# A nanobody against a PTS sugar transporter subunit

The surface this nanobody covers is made of a short loop, the helix that follows it, a neighboring strand with acidic side chains, and the edges of nearby helices. It belongs to subunit IIB of a PTS sugar transporter from Leptotrichiaceae. All structures and binding effects here are inferred by computation, not observed in experiments.

Target sequence: MKRIKILFVCGAGLGSSFACQMTTEDVLKKLGISNYELEHSDISSCLSLNPDVIITAENFKNQFEKFNVPDGIKIIYLKNIVSKLEIEEKIKQIKF

Starting nanobody: QVQLQESGGGLVQAGGSLRLSCAASERTYRIQAMGWFRQAPGREREFLAQISLRDGSTYYAESVKDRTTISRDNAKNTVYLEMNNLNADDTGIYFCAALVENRGSRGTMKIYWGQGTQVTVSS

The two are predicted to dock like this:
């Protein structure tokens, strides 16, 4: 039973995590992707959770580029965390 | 097992205001953020606003940010949603949500939902 572990990483203020999760779940449903679990984490804990995919806002890209992110983890940076079009486009580029 | 209780819904005249509250159950120290959503008949659930219980920062949906305020009362583990200049499109069920840190998995969080409160805007 392999579920895709999708981790939404929000900053210390927990930003817009509700909005992004809702939009992402809508997109996954539209795409017929049901074998996933979506959780939230701060940036300091995210790698220890061994996610398959990290979804985060573009403003955290510099912080992630300073990490030694393992090659197997895919990171989606979103310009608009509530854009169904952007989220759908970037999720389609990930081979589940 | 966080339980959320919304209140303050009902009938409101167009141009008026709504003021909703959401009380969280015990063990609120694990709640990292709370937020408000709504669902109009025949439509998908829509995000409105959220507030971090860690530092008080807020985030609003673009469509409502000019007339909406989310706030908190730390002493009562309660958050409030105030929305002004209501119109018929604001009719729907308003849901409270909480982002809660999972037990045994530090730094991961789960969303819990309230049962919702009906707001009806009449002309």
């Amino acid at each position: 039973m392999k579920r895709i572990k999708i981790l939404f990483v929000c900053g210390a203020g927990l930003g817009s995590s509700f909005a992004c999760q809702m939009t992402t779940e809508d997109v996954l449903k539209k795409l017929g992707i049901s074998n996933y679990e979506l959780e939230h984490s701060d940036i300091s804990s995210c790698l220890s959770l061994n996610p398959d995919v990290i979804i985060t806002a573009e403003n955290f890209k510099n912080q992630f580029e300073k990490f030694n992110v393992p090659d197997g983890i895919k990171i989606i940076y979103l310009k608009n965390i509530v854009s169904k079009l952007e989220i759908e486009e970037k999720i389609k580029q990930i081979k589940f | 097992q966080v339980q959320l209780q919304e209140s303050g819904g009902g009938l409101v005249q167009a141009g008026g205001s709504l003021r909703l509250s959401c009380a969280a159950s015990e063990r609120t120290y694990r709640i990292q953020a709370m937020g408000w959503f709504r669902q109009a008949p025949g439509r998908e659930r829509e995000f409105l606003a959220q507030i971090s219980l860690r530092d008080g920062s807020t985030y609003y949906a673009e469509s409502v940010k000019d007339r909406t305020t989310i706030s908190r009362d730390n002493a009562k583990n309660t958050v409030y949603l105030e929305m002004n200049n209501l119109n018929a499109d604001d009719t729907g069920i308003y849901f409270c949500a909480a982002l809660v840190e999972n037990r045994g998995s530090r730094g991961t969080m789960k969303i819990y939902w309230g049962q919702g409160t009906q707001v009806t805007v009449s002309s």

Residues are numbered sequentially along each chain, not by an antibody scheme. Each variant carries one substitution and is compared with the template, the best design up to that point.

## CDR2 and CDR3, facing the loop and the strand

What happens to binding if we change the binder's Gln50 to His? It is predicted to weaken. In CDR2, Gln50 hydrogen-bonds to the backbone of target Leu14 and Gly15 and rests against Ser16 and Phe18. The histidine variant has no reliable modelled position, perhaps because a rigid ring fits this spot poorly.

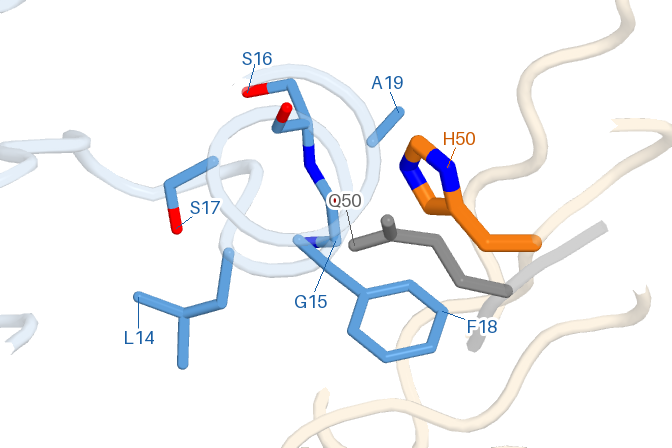
Gln50 to His near target Leu14, Gly15, Ser16 and Phe18, with the old side chain gray, the new one orange and target residues blue. Only one of the repeated predictions is pictured each time, with dashes for its possible hydrogen bonds; the discussion ignores those that don't recur across predictions.

Does the Ser105 to Thr variant outperform the template? No, their computed binding is alike. Neither side chain at this CDR3 position keeps a lasting contact with the target, and a new touch between binder Gln50 and target Gly15 makes no evident difference.

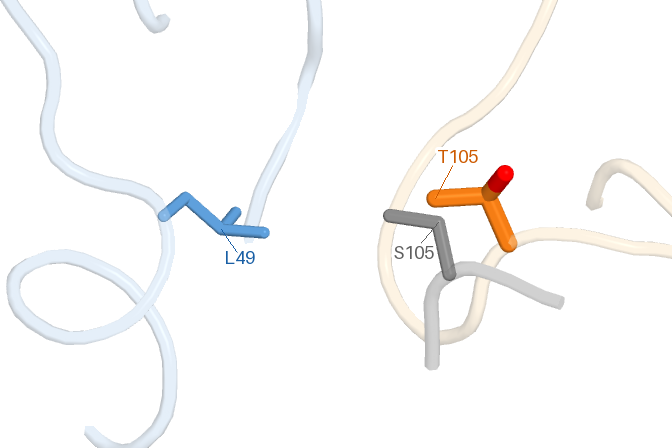
Ser105 to Thr, shown with target Leu49.

How does Met109 to Arg, in CDR3, alter the interaction? The modelled interaction is enhanced, and this variant becomes the template. Methionine lies against target Leu14 and His40, with a backbone-to-backbone hydrogen bond to His40. Arginine gives up Leu14 but keeps both links to His40, hydrogen-bonds to the Ser41 backbone and forms a salt bridge with Asp42. These polar contacts probably outweigh the losses, which include binder Gln32 against target Leu14 and binder Trp113 against target Met22.

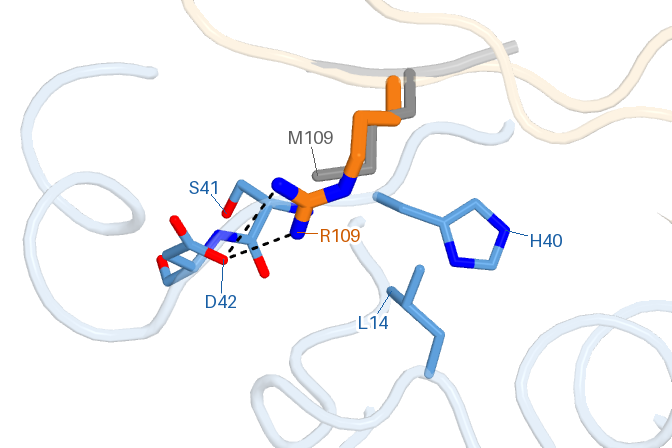
Met109 to Arg among target Leu14, His40, Ser41 and Asp42.

Is Arg109 to Ile tolerated? No, predicted affinity falls sharply, and the binder's placement becomes uncertain. Isoleucine cannot pair with target Asp42, and its branching close to the main chain may also disturb the backbone bond to His40.

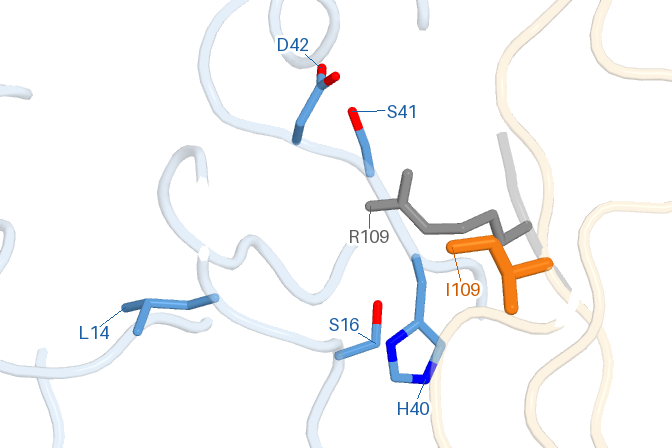
Arg109 to Ile near target His40, Ser41 and Asp42.

## Around the target's Leu14 and Phe18

What if we go with Arg54 to Val in CDR2? Predicted binding is roughly unchanged. In this template the arginine only grazes target Leu14, so little seems to be lost when valine makes no consistent contact.

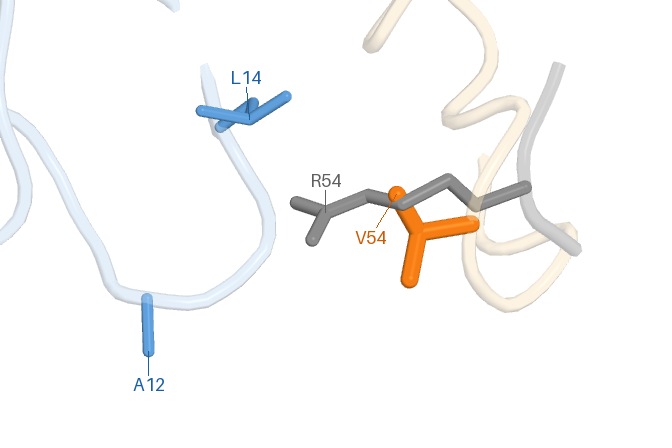
Arg54 to Val beside target Ala12 and Leu14.

Does Gln50 to Leu beat the template? No, the two are expected to perform alike. Leucine trades the hydrogen bonds to the target's loop for nonpolar contact with Leu14, and still meets Phe18. Meanwhile, binder Ala33 loses target Phe18, and binder Leu99 loses target His40. Since leucine is accepted where histidine is not, shape may matter more here than hydrogen bonding. The template keeps Gln50.

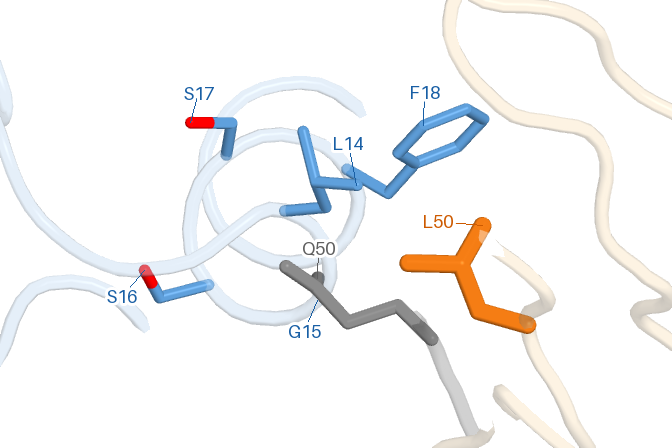
Gln50 to Leu near target Leu14, Gly15 and Phe18.

How does Ala33 to Ile affect the interaction? It is diminished in the prediction. This small CDR1 residue already touches target Leu14 and Phe18. The isoleucine variant cannot be placed with confidence, which suggests there is little room for more bulk.

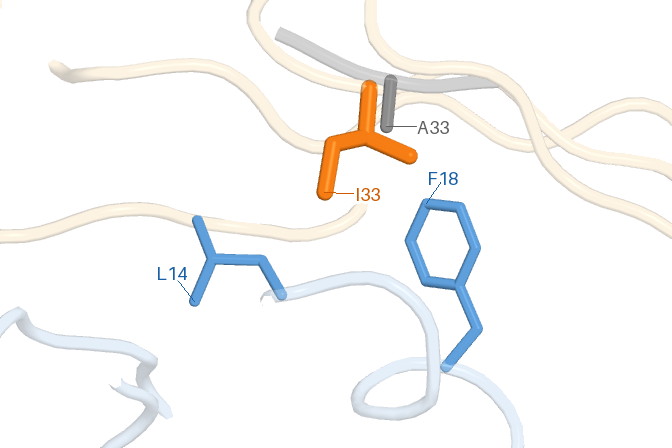
Ala33 to Ile next to target Leu14 and Phe18.

Can the binder take Ile111 to Tyr without losing affinity? No, the computed loss is large. In CDR3, Ile111 nestles among target Phe18, Gln21 and His40. No dependable binding arrangement emerges with tyrosine, whose long, flat side chain may not fit between them.

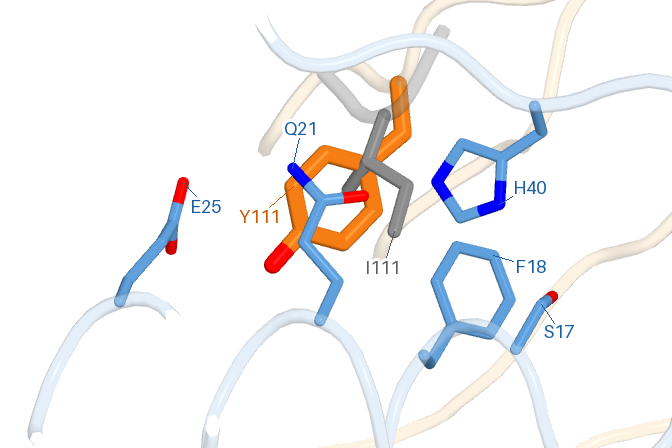
Ile111 to Tyr among target Phe18, Gln21 and His40.

## CDR3 along the target's strand

What happens with Arg109 to Gln? Modelled binding gets weaker, and the variant's position on the target is unclear. Glutamine can donate hydrogen bonds, but it is shorter and uncharged. Methionine, isoleucine and glutamine all trail arginine, pointing to the salt bridge with target Asp42 as its likely advantage.

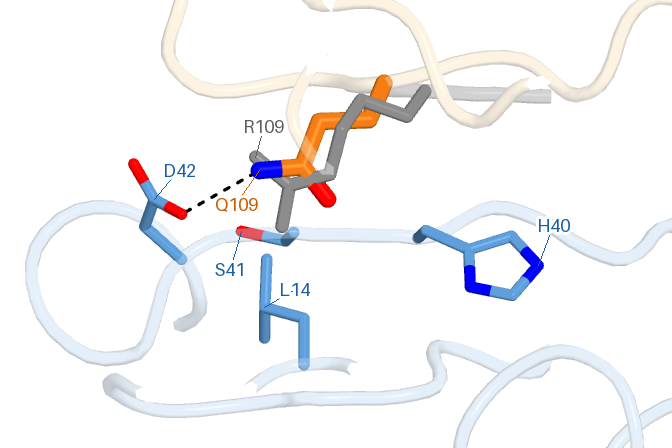
Arg109 to Gln near target His40, Ser41 and Asp42.

Does the Lys110 to Ala variant do better than the template? No, it is predicted to underperform, with no well-defined complex. Lys110 only brushes target Leu38, so its contacts do not explain the drop. Its positive charge may help near the acidic strand.

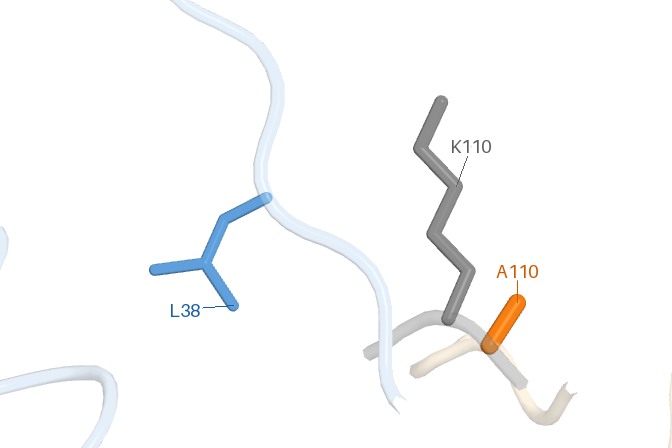
Lys110 to Ala beside target Leu38.

What does Ile111 to His do to the interaction? The computed interaction is diminished, and the binder's placement is again unresolved. Both rings tried here fare worse than isoleucine, so the niche between target Phe18, Gln21 and His40 appears to prefer a compact aliphatic group.

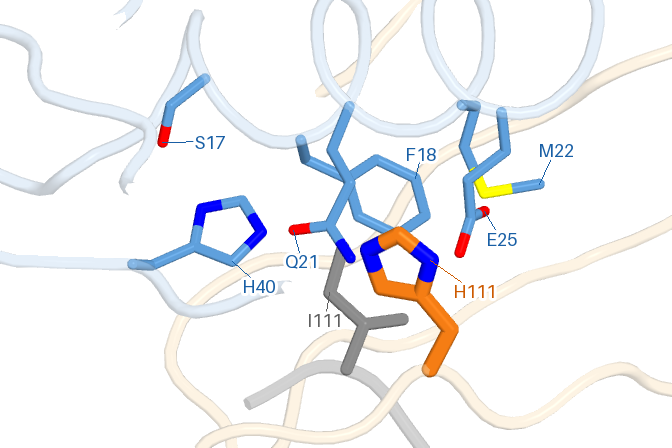
Ile111 to His among target Phe18, Gln21 and His40.

Is Thr108 to Arg tolerated? Yes, predicted affinity even improves greatly, and this variant is the new template. Threonine sits against target Glu39 and Leu49. Arginine keeps both contacts and adds a salt bridge with Glu39, the likely source of the gain. That comes despite the loss of binder Asn102's hydrogen bond to Glu39 and of binder Arg109's close contact with target Ser41.

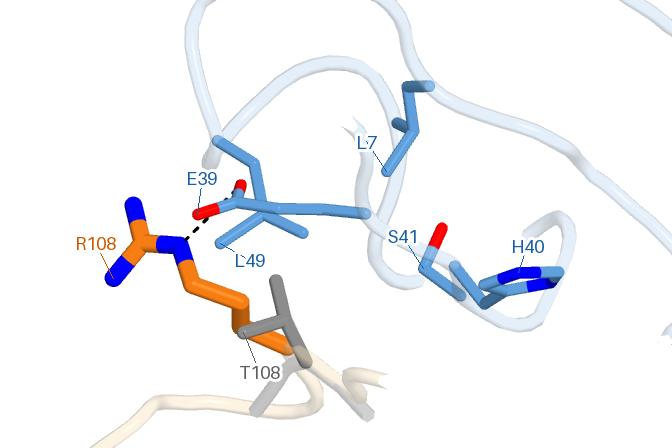
Thr108 to Arg near target Glu39 and Leu49.

## CDR1 by the helix, CDR3 by the strand

What happens if we change Gly35 to Val in CDR1? Binding is expected to weaken. Glycine scarcely reaches target Phe18, whereas valine presses against it, and binder Ala33 picks up contact with target Leu14. The added contacts do not account for the decline, though a branched side chain could crowd the site.

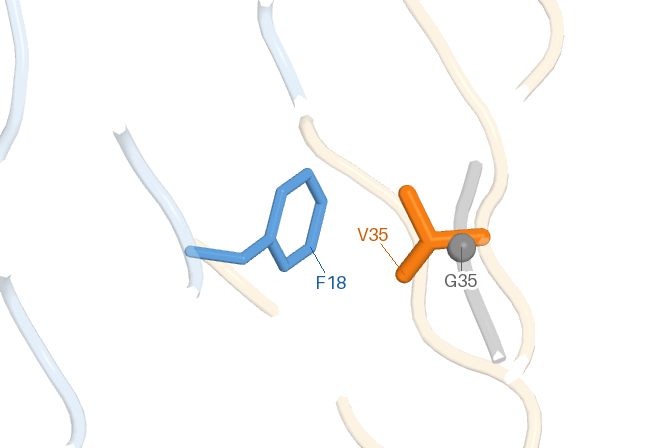
Gly35 to Val beside target Phe18.

Does Arg108 to Pro outperform the template? No, its predicted binding is far worse. Proline still touches target Glu39 and Leu49, but the salt bridge is gone, and a new one between binder Lys110 and target Glu37 does not make up for it. Proline's constrained backbone may also strain CDR3.

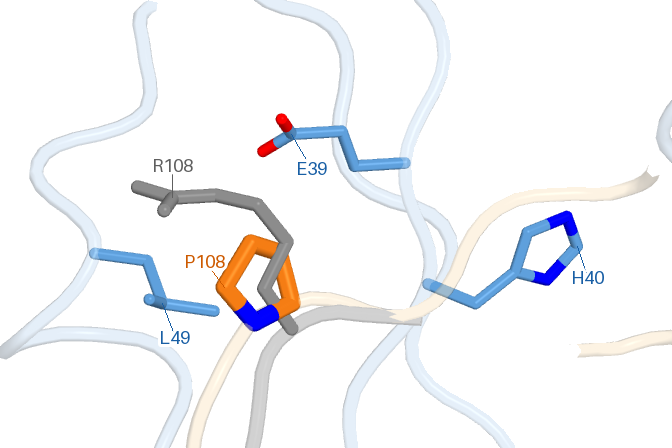
Arg108 to Pro near target Glu39 and Leu49.

How does Gly35 to Ser alter the interaction? The modelled interaction is enhanced, so serine joins the template. It makes the contact with target Phe18 that glycine nearly misses, and binder Arg54 gains a hydrogen bond to the backbone of target Ala12. Valine also reaches Phe18, so serine's advantage may be that it fills a small gap without overfilling it.

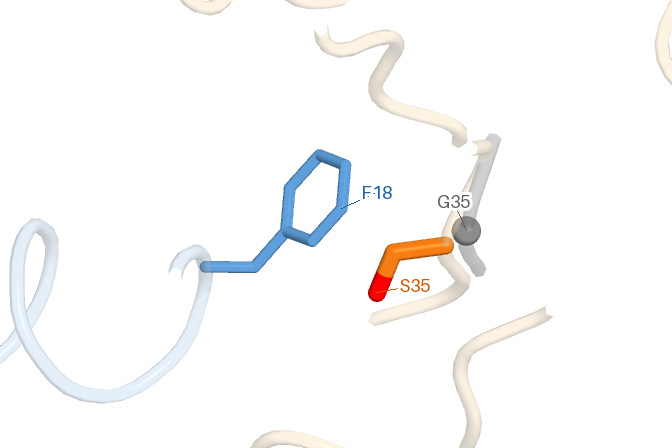
Gly35 to Ser beside target Phe18.

Is Arg108 to Val accepted without loss of affinity? No, computed affinity drops. Valine retains contact with target Glu39 and Leu49 but forms no salt bridge. Elsewhere, binder Gln50 gains a hydrogen bond to the target's loop while binder Arg54 loses one. Threonine, proline and valine all touch the same two residues as arginine, so charge is probably what sets it apart.

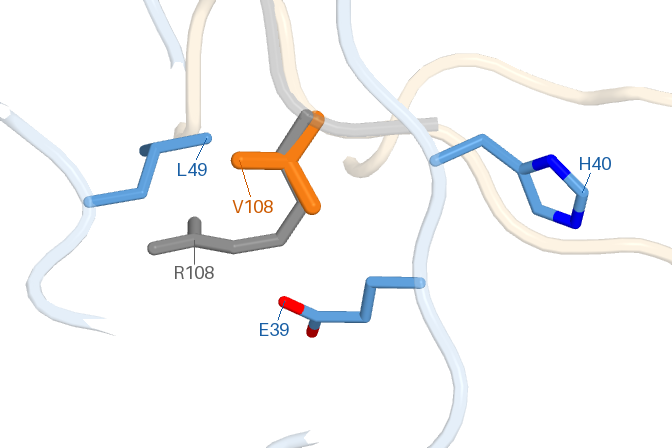
Arg108 to Val near target Glu39 and Leu49.

What if we go with Met34 to Trp in CDR1? Nothing much changes in predicted binding, and methionine stays. Both residues only skim target Phe18, which suggests the extra bulk is directed away from the interface.

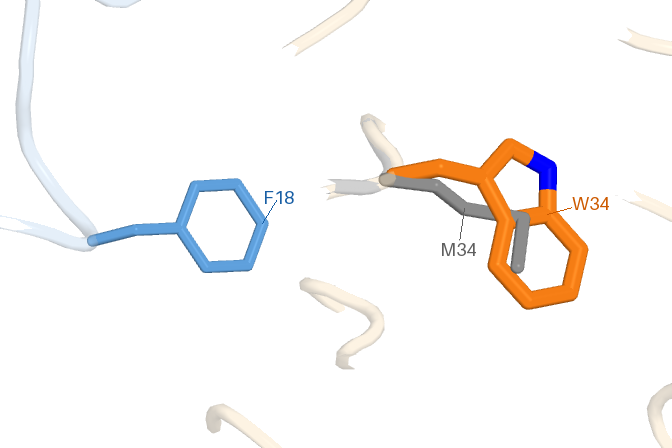
Met34 to Trp, shown with target Phe18.

## The whole interface

The best design overall carries Met109 to Arg, Thr108 to Arg and Gly35 to Ser. It is predicted to bind far better than the starting nanobody, although its modelled interface is only moderately certain.

Final nanobody: QVQLQESGGGLVQAGGSLRLSCAASERTYRIQAMSWFRQAPGREREFLAQISLRDGSTYYAESVKDRTTISRDNAKNTVYLEMNNLNADDTGIYFCAALVENRGSRGRRKIYWGQGTQVTVSS

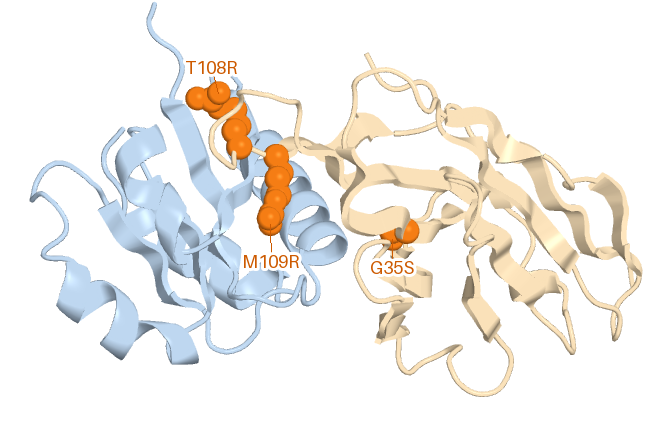
The final complex, with the target pale blue, the binder pale orange and the side chains that differ from the start as orange spheres.

On the target's strand, the predictions favor long, positively charged side chains: binder Arg108 pairs with Glu39, and binder Arg109 pairs with Asp42 while bonding to His40 through its backbone. Neutral residues do worse at both positions, and Lys110 is worth keeping too.

Around target Phe18, they favor a close fit, with small residues at binder positions 33 and 35 (alanine and serine), isoleucine at 111, and glutamine or leucine at 50. Binder Phe37, Ala97 and Leu99 complete this cluster but are untested, while the substitutions at 34, 54 and 105 make little difference. The changes to avoid, by these predictions, are rings at 50 or 111, branched bulk at 33 or 35, and any loss of the positive charges facing the strand.